# Designing a minibinder against an archaeal prefoldin beta subunit

The starting design was a 91-residue minibinder modelled with two helices lying against a helical stretch of its target, prefoldin subunit beta from the DPANN group.

Target sequence: MADQKKIQELQILEQNLQGILMQRQAFELEINETENALKEIDKSNEDVYKIVGQIMLKTGKETVTKELEEKNKVFLLRVKSIEKQENTIKDQIEKLRSELQKK

Starting binder sequence: SRKDKETSIKLGGESLTVDLKFTREGDNIRIDIVSIDSDGKTSSETRVIPANDDGLVDFQEEIERFVSKYVPLSTAFEFADELLAALLQLL

This is the structural model for those sequences.
């Protein structure tokens, strides 16, 4: 009974860990794309275009840069949060595995 | 001040509404929280967090976990992003 409940909890934690790792990869991709866009905007002396729905609007370089920098700050904090969650889940998995391997 | 000393966001859907008011107080941020569930049950709480990245992340994790009980995970992530964006304006 107790060991069966711990095995079920372990399975849930392992599934959660997989989800967390996929989330980290997704945010790291967003950070990379945002940094690449900032590099391309920095190379240009001209206004840029942004897509709003199906419409492309000419917008200021400084405005888009500010928006991308703010977005990137949020993404970086999210990765920091996800890394903490990953470490917590890994510790919980190791604890349950140790308990299931009783002497 | 160019940074808002106070800001607020509302997080929610059909099953939960969370109103958050943030006030910068020195090296801290005071957070006034009012939540209302689908049955109309309300709760209110005040928290104080450090006005730094670690304080913001710790609070965002707590709210994301709480909200994810009431909304799909993707919605909880969107709220977490909006929450961090609002709190960053106070740093």
């Amino acid at each position: 009974m107790a060991d069966q409940k711990k095995i079920q909890e372990l399975q849930i934690l392992e599934q959660n860990l997989q989800g967390i790792l996929m989330q980290r990869q997704a945010f790291e991709l967003e950070i990379n794309e945002t940094e690449n866009a900032l590099k391309e905007i920095d190379k240009s002396n001209e206004d840029v275009y942004k897509i709003v729905g199906q419409i492309m609007l000419k917008t200021g370089k400084e405005t888009v840069t500010k928006e991308l920098e703010e977005k990137n700050k949020v993404f970086l904090l999210r990765v920091k949060s996800i890394e903490k969650q990953e470490n917590t889940i890994k510790d919980q998995i190791e604890k349950l595995r140790s308990e299931l391997q009783k002497k | 001040s160019r940074k808002d000393k106070e800001t607020s966001i509302k997080l929610g859907g059909e099953s939960l509404t969370v109103d958050l008011k943030f006030t910068r107080e020195g090296d801290n941020i005071r957070i006034d929280i009012v939540s209302i569930d689908s049955d109309g049950k309300t709760s209110s709480e005040t928290r104080v967090i450090p006005a730094n990245d670690d304080g913001l992340v710790d609070f965002q994790e707590e709210i994301e976990r709480f909200v994810s009980k009431y909304v799909p995970l993707s919605t909880a992530f969107e709220f977490a992003d909006e929450l961090l964006a609002a709190l960053l304006q106070l740093l």

The binder's first helix set Val57 against the target's Leu77 and Ser81, amid acidic side chains that paired with the target's Arg78, Lys80 and Lys84. From the second helix, the binder's Leu84 and Leu88 covered the target's Val74 and Leu77. All structures and changes in binding described here were predicted by computation, and none was checked by measurement.

## The first helix near the target's Leu77 and Lys80

The first mutant had aspartate in place of the binder's Val57, which had rested on the target's Leu77 and Ser81. Predicted binding was far weaker than for the starting design, and the complex could not be modelled with confidence. Burying a carboxylate against leucine probably cost too much in lost contact with water.

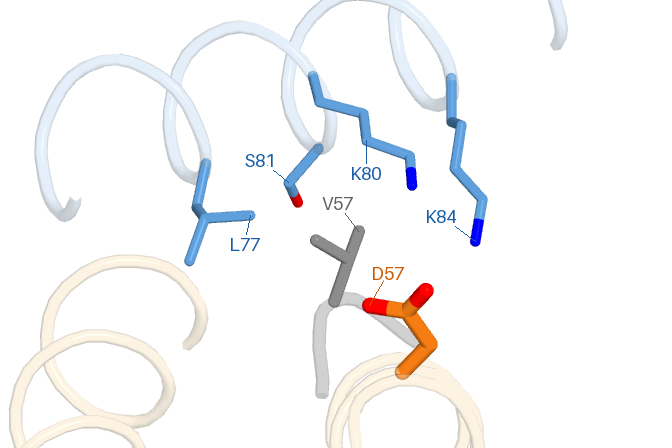
Aspartate (orange) in place of the binder's Val57 (gray), with the target's Leu77, Lys80, Ser81 and Lys84 in blue. In every panel, a dashed line is a polar contact in that particular model; the text goes by what most predictions agree on, which may be fewer bonds.

Tyrosine was tried in place of the binder's Asp54, the salt-bridge partner of the target's Lys80. This substitution was predicted to be harmful. No reliable binding arrangement emerged, although the lost charge pairing is a plausible cause. The starting design remained the current lead.

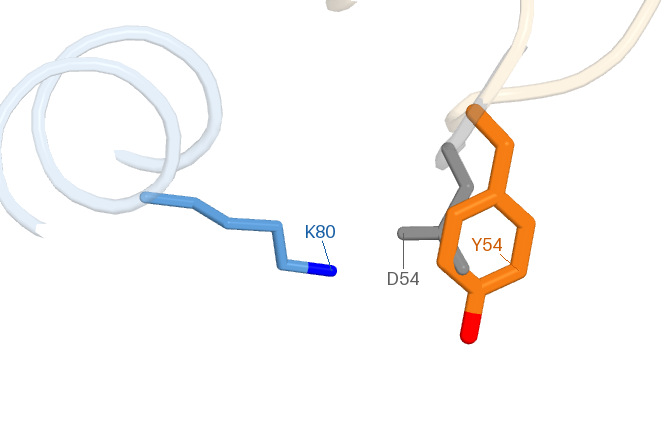
Tyrosine in place of the binder's Asp54, beside the target's Lys80.

## Around the target's Arg78

The binder's Asp81 lay against the target's Val74 and formed a salt bridge with its Arg78. With asparagine in place of Asp81, the design was superior by the score and became the current lead. The amide kept the valine contact and hydrogen-bonded to the arginine. A neutral group may be easier to bury beside valine than a charged one.

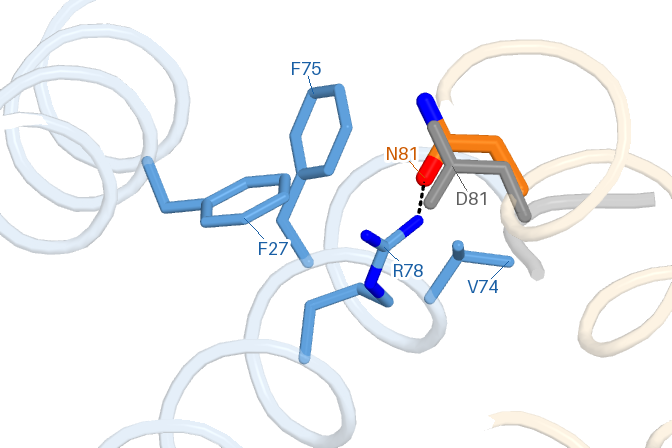
Asparagine in place of the binder's Asp81, with the target's Phe27, Val74, Phe75 and Arg78.

Leucine was then put in place of the binder's Arg65, a first-helix residue with no lasting contact to the target. The substitution was predicted to be harmless but brought no gain, and it was not kept. The leucine also stayed clear of the target, which probably explains the indifference.

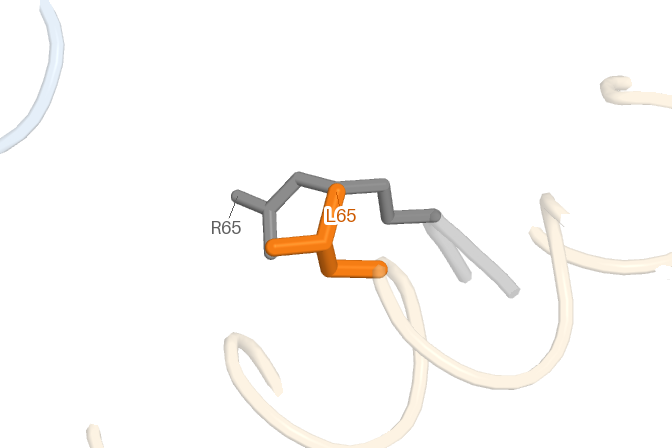
Leucine in place of the binder's Arg65, with no target residue near enough to draw.

Next came serine in place of the binder's Phe77. In the current lead, this phenylalanine leaned on the target's Phe27 and Arg78, and its backbone hydrogen-bonded to that arginine. The substitution was predicted to stabilize the complex and was carried forward. Serine preserved the backbone bond and added one from its hydroxyl to Arg78. Engaging the arginine's polar tip apparently mattered more here than aromatic packing.

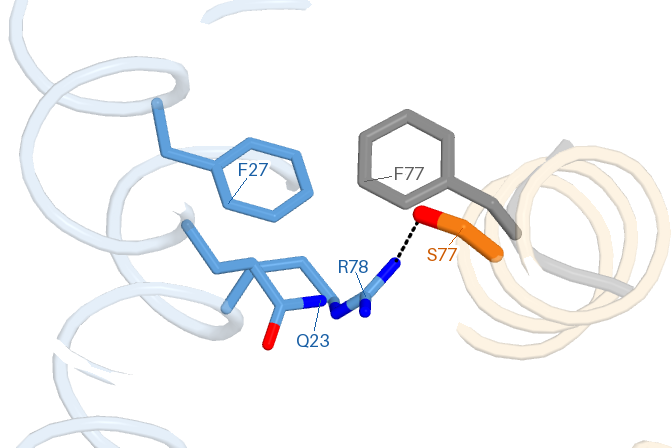
Serine in place of the binder's Phe77, with the target's Gln23, Phe27 and Arg78.

Another mutant carried threonine in place of the binder's Asn81, which touched the target's Val74 and hydrogen-bonded to Arg78. It was inferior by the score, so asparagine stayed. Threonine still bonded to the arginine, but both it and the binder's Leu84 lost touch with Val74, and the binder's Ser77 lost its backbone bond. New links, from the binder's Asp53 and Gln60 to the target's Lys73 and Arg78 respectively, did not compensate. The branched side chain seemed less able to serve the valine and the arginine together.

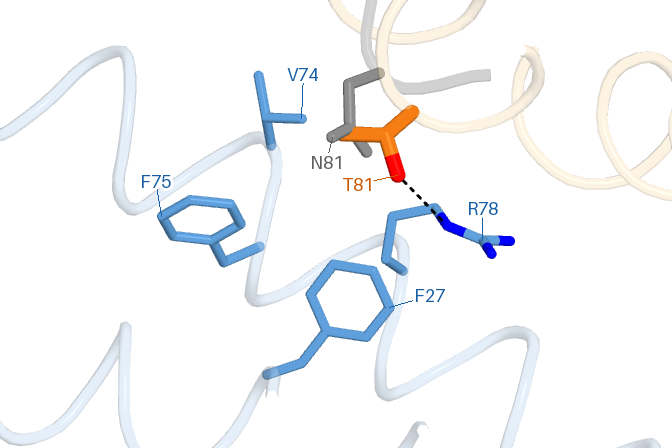
Threonine in place of the binder's Asn81, with the target's Phe27, Val74, Phe75 and Arg78.

The binder's Gln60 hydrogen-bonded to the target's Ser81 in the current lead. Glutamate in place of Gln60 left predicted binding about the same and was not adopted. It kept that bond and added a salt bridge to the target's Arg78, and packing grew slightly elsewhere. However, the binder's Glu61 let go of the target's Ser81, and the backbone bond from the binder's Ser77 disappeared, so gains and losses may have cancelled.

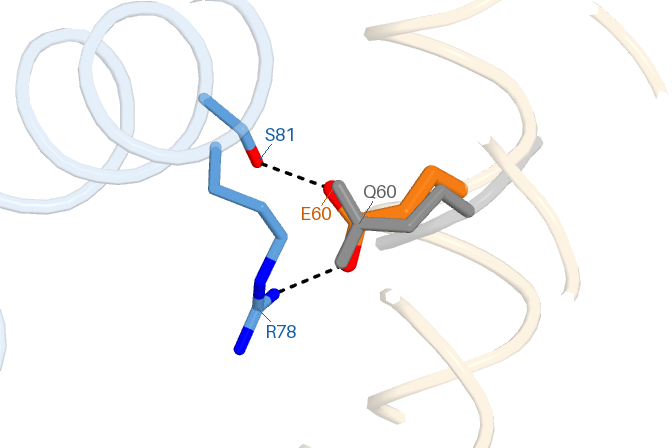
Glutamate in place of the binder's Gln60, with the target's Arg78 and Ser81.

Isoleucine in place of the binder's Leu73 altered a second-helix residue that had no consistent partner on the target. The mutant was level with the current lead by the score and was set aside. Isoleucine found no partner either, as might be expected of a conservative exchange outside the contact surface.

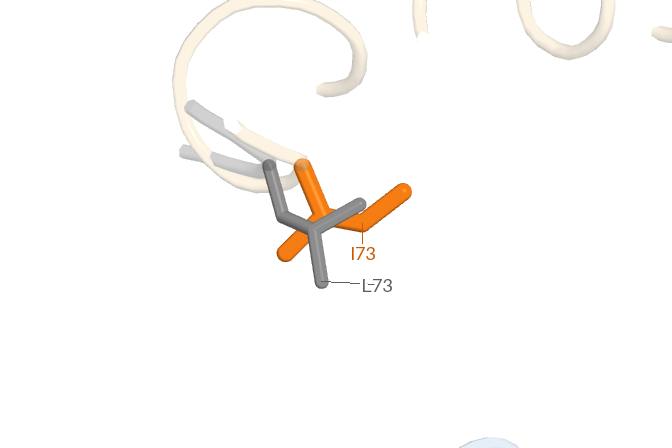
Isoleucine in place of the binder's Leu73, with no target residue within drawing range.

## Side chains facing the target's Val74, Leu77 and Ser81

Isoleucine was also tested in place of the binder's Val57, which sat on the target's Leu77 and Ser81. Predicted binding hardly changed, and valine was retained. Isoleucine held both contacts and reached the target's Lys80 as well. It shares valine's branching at the beta carbon, which probably let it settle in the same way.

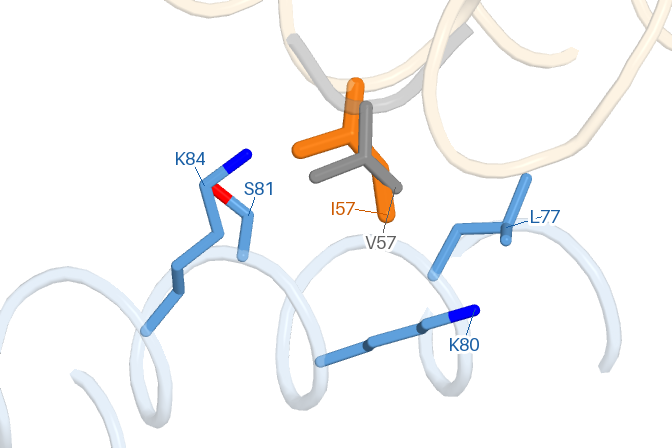
Isoleucine in place of the binder's Val57, with the target's Leu77, Lys80, Ser81 and Lys84.

Tyrosine in place of the binder's Asn81 replaced the amide that contacted the target's Val74 and Arg78. This was predicted to destabilize the complex severely. The ring lay against the target's Val74 and Phe75, but the hydrogen bonds to Arg78 from this position and from the backbone of the binder's Ser77 were both gone. Extra nonpolar contact appeared to be a poor trade for holding the arginine.

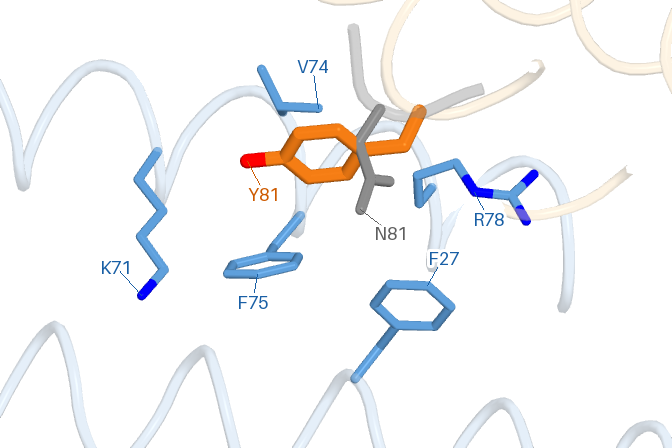
Tyrosine in place of the binder's Asn81, with the target's Phe27, Lys71, Val74, Phe75 and Arg78.

A further mutant had leucine in place of the binder's Val57, again at the contact with the target's Leu77 and Ser81. By the score it was far inferior to the current lead. Leucine touched the target's Leu77 and Lys80 but no longer its Ser81. Since isoleucine, of equal size, had been tolerated, the likely difficulty was shape: leucine branches farther from the backbone and may fill this space poorly.

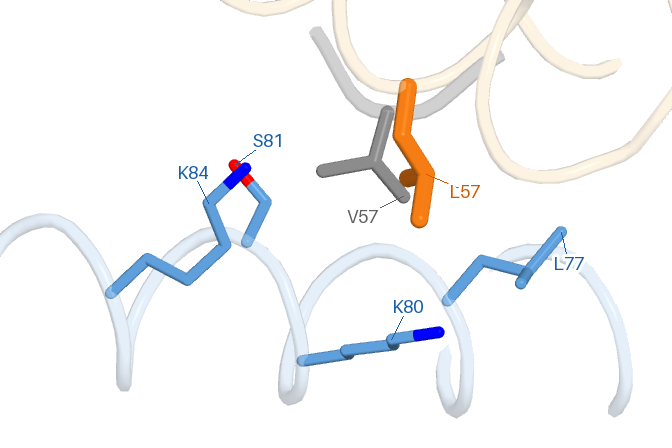
Leucine in place of the binder's Val57, with the target's Leu77, Lys80, Ser81 and Lys84.

## The first helix near the target's Lys84 and Gln85

The binder's Glu61 pressed against the target's Ser81 and hydrogen-bonded to it. Alanine in place of Glu61 was predicted to be helpful, and this mutant became the current lead. The alanine only grazed the target's Ser81 and Gln85, but the binder's Asp54 gained a salt bridge to the target's Lys84, and the binder's Val57 now met the target's Lys80. Removing a long, charged side chain may have let the helix seat better, while alanine itself favors helical structure.

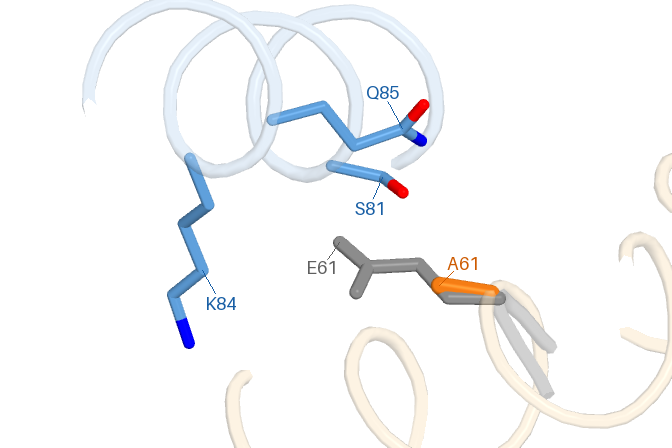
Alanine in place of the binder's Glu61, with the target's Ser81, Lys84 and Gln85.

Leucine in place of the binder's Arg65 was tried again on this new background, where the arginine still made no regular contact. This time predicted binding was weaker, and arginine stayed. Leucine reached the target's Gln85, and the binder's Val57 met the target's Lys84, but that lysine's salt bridge with the binder's Asp54 was lost, as was the backbone bond from the binder's Ser77. With alanine nearby, the leucine may have drawn the helix slightly out of position, showing how a substitution can depend on its neighbors.

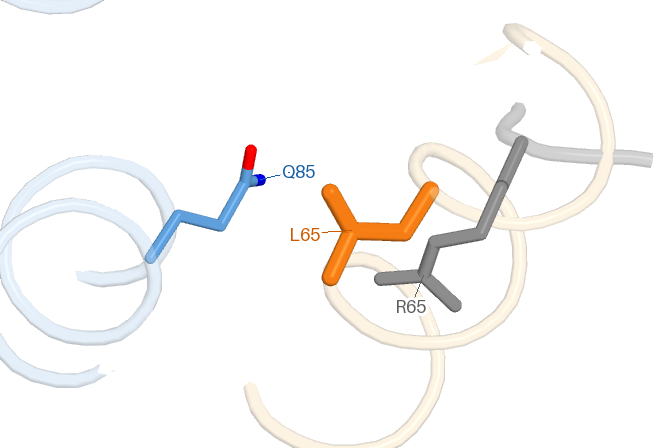
Leucine in place of the binder's Arg65, beside the target's Gln85.

## The middle of the second helix

The binder's Leu84 nestled among the target's Val74, Leu77 and Arg78. Asparagine in place of Leu84 was predicted to be very harmful. The mutant gave no trustworthy model of the complex, presumably because a polar amide could not stand in for leucine on this largely nonpolar patch.

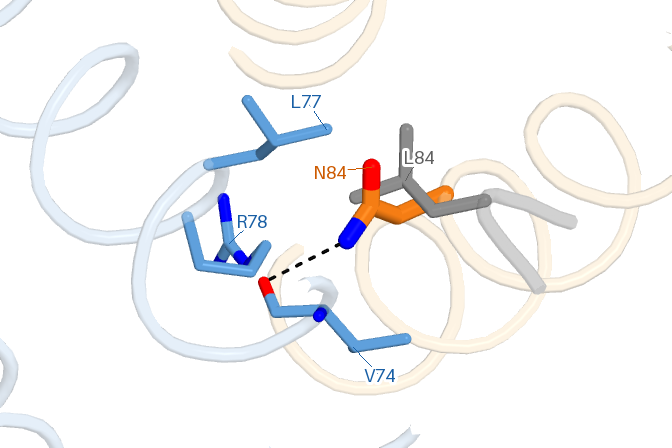
Asparagine in place of the binder's Leu84, with the target's Val74, Leu77 and Arg78.

Phenylalanine in place of Leu84 put an aromatic ring at the same binder position, facing the same target residues. Predicted binding was much weaker than for the current lead, so leucine remained. Again the docking was too uncertain to show contacts. Nonpolar character alone seemed insufficient, and the rigid ring was probably too bulky.

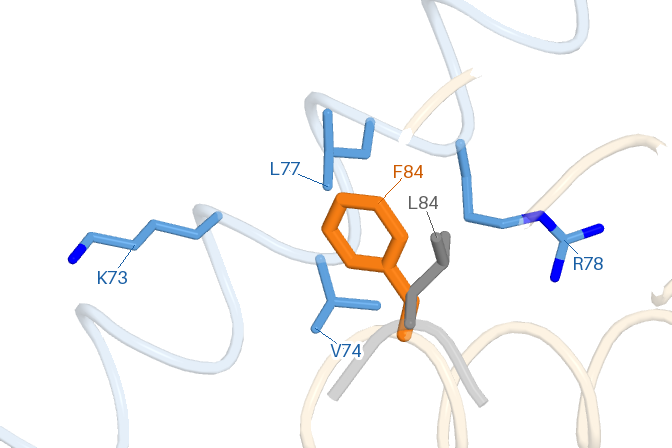
Phenylalanine in place of the binder's Leu84, overlaid on the earlier design's pose with the target's Lys73, Val74, Leu77 and Arg78.

## The flanks of the first helix

Serine was introduced in place of the binder's Asp53, which lay against the target's Leu77. The substitution was predicted to be neutral and was not carried forward. Serine instead touched the target's Lys80 and hydrogen-bonded to it, suggesting that this edge position could swap one modest contact for another.

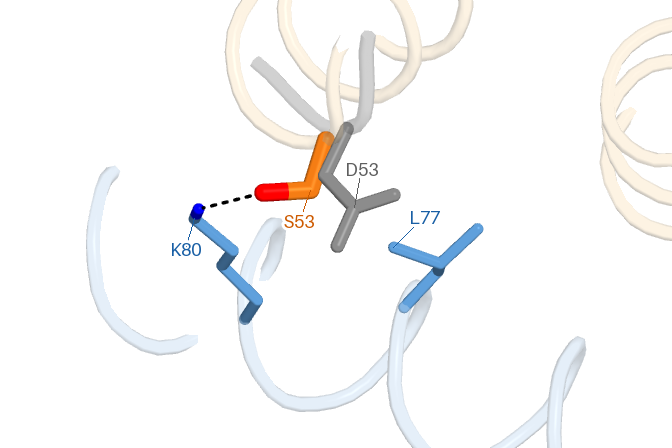
Serine in place of the binder's Asp53, with the target's Leu77 and Lys80.

Phenylalanine in place of the binder's Glu64 replaced a salt-bridge partner of the target's Arg78. It was predicted to destabilize the complex and was not kept. The binder shifted, with the ring settling on the target's Gln85, Thr88 and Ile89. Although other contacts formed, the binder's Val57 left the target's Leu77 and Ser81, and the binder's Asp54 parted from the target's Lys84. The ring may have pulled the helix toward a different patch once the tether to the arginine was gone.

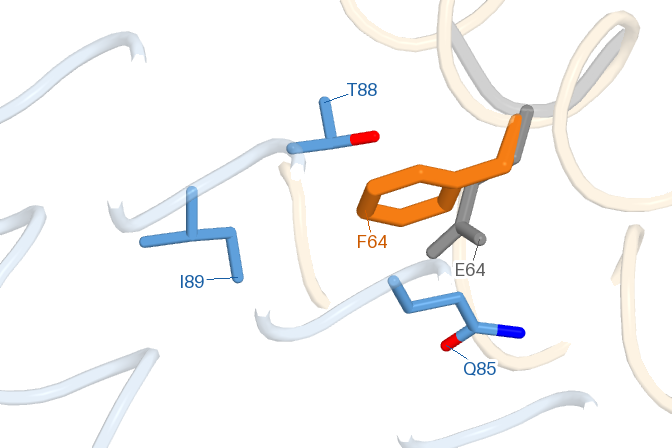
Phenylalanine in place of the binder's Glu64, with the old binder overlaid on the new pose beside the target's Gln85, Thr88 and Ile89.

## The resulting interface

The best design overall combined alanine in place of Glu61, serine in place of Phe77 and asparagine in place of Asp81. It was far superior to the starting design by the score, and its interface was modelled with confidence.

Final binder sequence: SRKDKETSIKLGGESLTVDLKFTREGDNIRIDIVSIDSDGKTSSETRVIPANDDGLVDFQAEIERFVSKYVPLSTASEFANELLAALLQLL

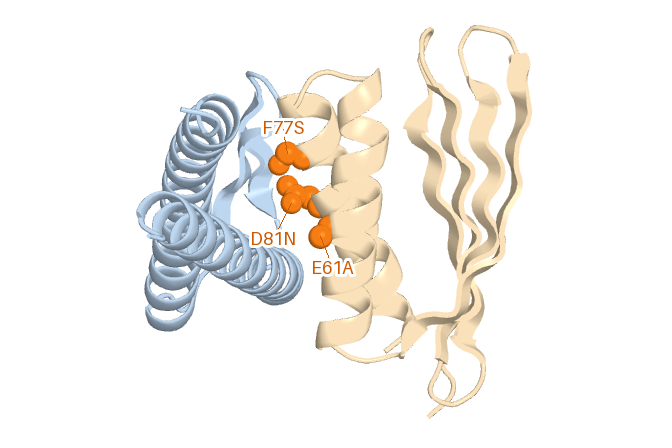
The whole final complex, with the target in pale blue, the binder in pale orange and the side chains that differ from the start as orange spheres.

The predictions favored closely fitting aliphatic side chains over the target's Val74 and Leu77: leucine at binder position 84, and valine or isoleucine at 57. The binder's Leu88 covered the same patch but was never varied. Around the target's Arg78, they favored small, neutral hydrogen-bonding groups, namely serine at binder position 77 and asparagine at 81, together with the salt bridge from the binder's Glu64. The binder's Asp54 and the untested Asp58 supplied negative charge for the target's Lys80 and Lys84, while alanine was preferred to glutamate at binder position 61.

The substitutions to avoid, by these predictions, were polar residues at binder positions 57 and 84, leucine at 57, threonine at 81, leucine at 65 alongside Ala61, and aromatic rings at 54, 64, 81 or 84. Added contacts were not favored when they came at the expense of the central packing or the hold on the target's Arg78.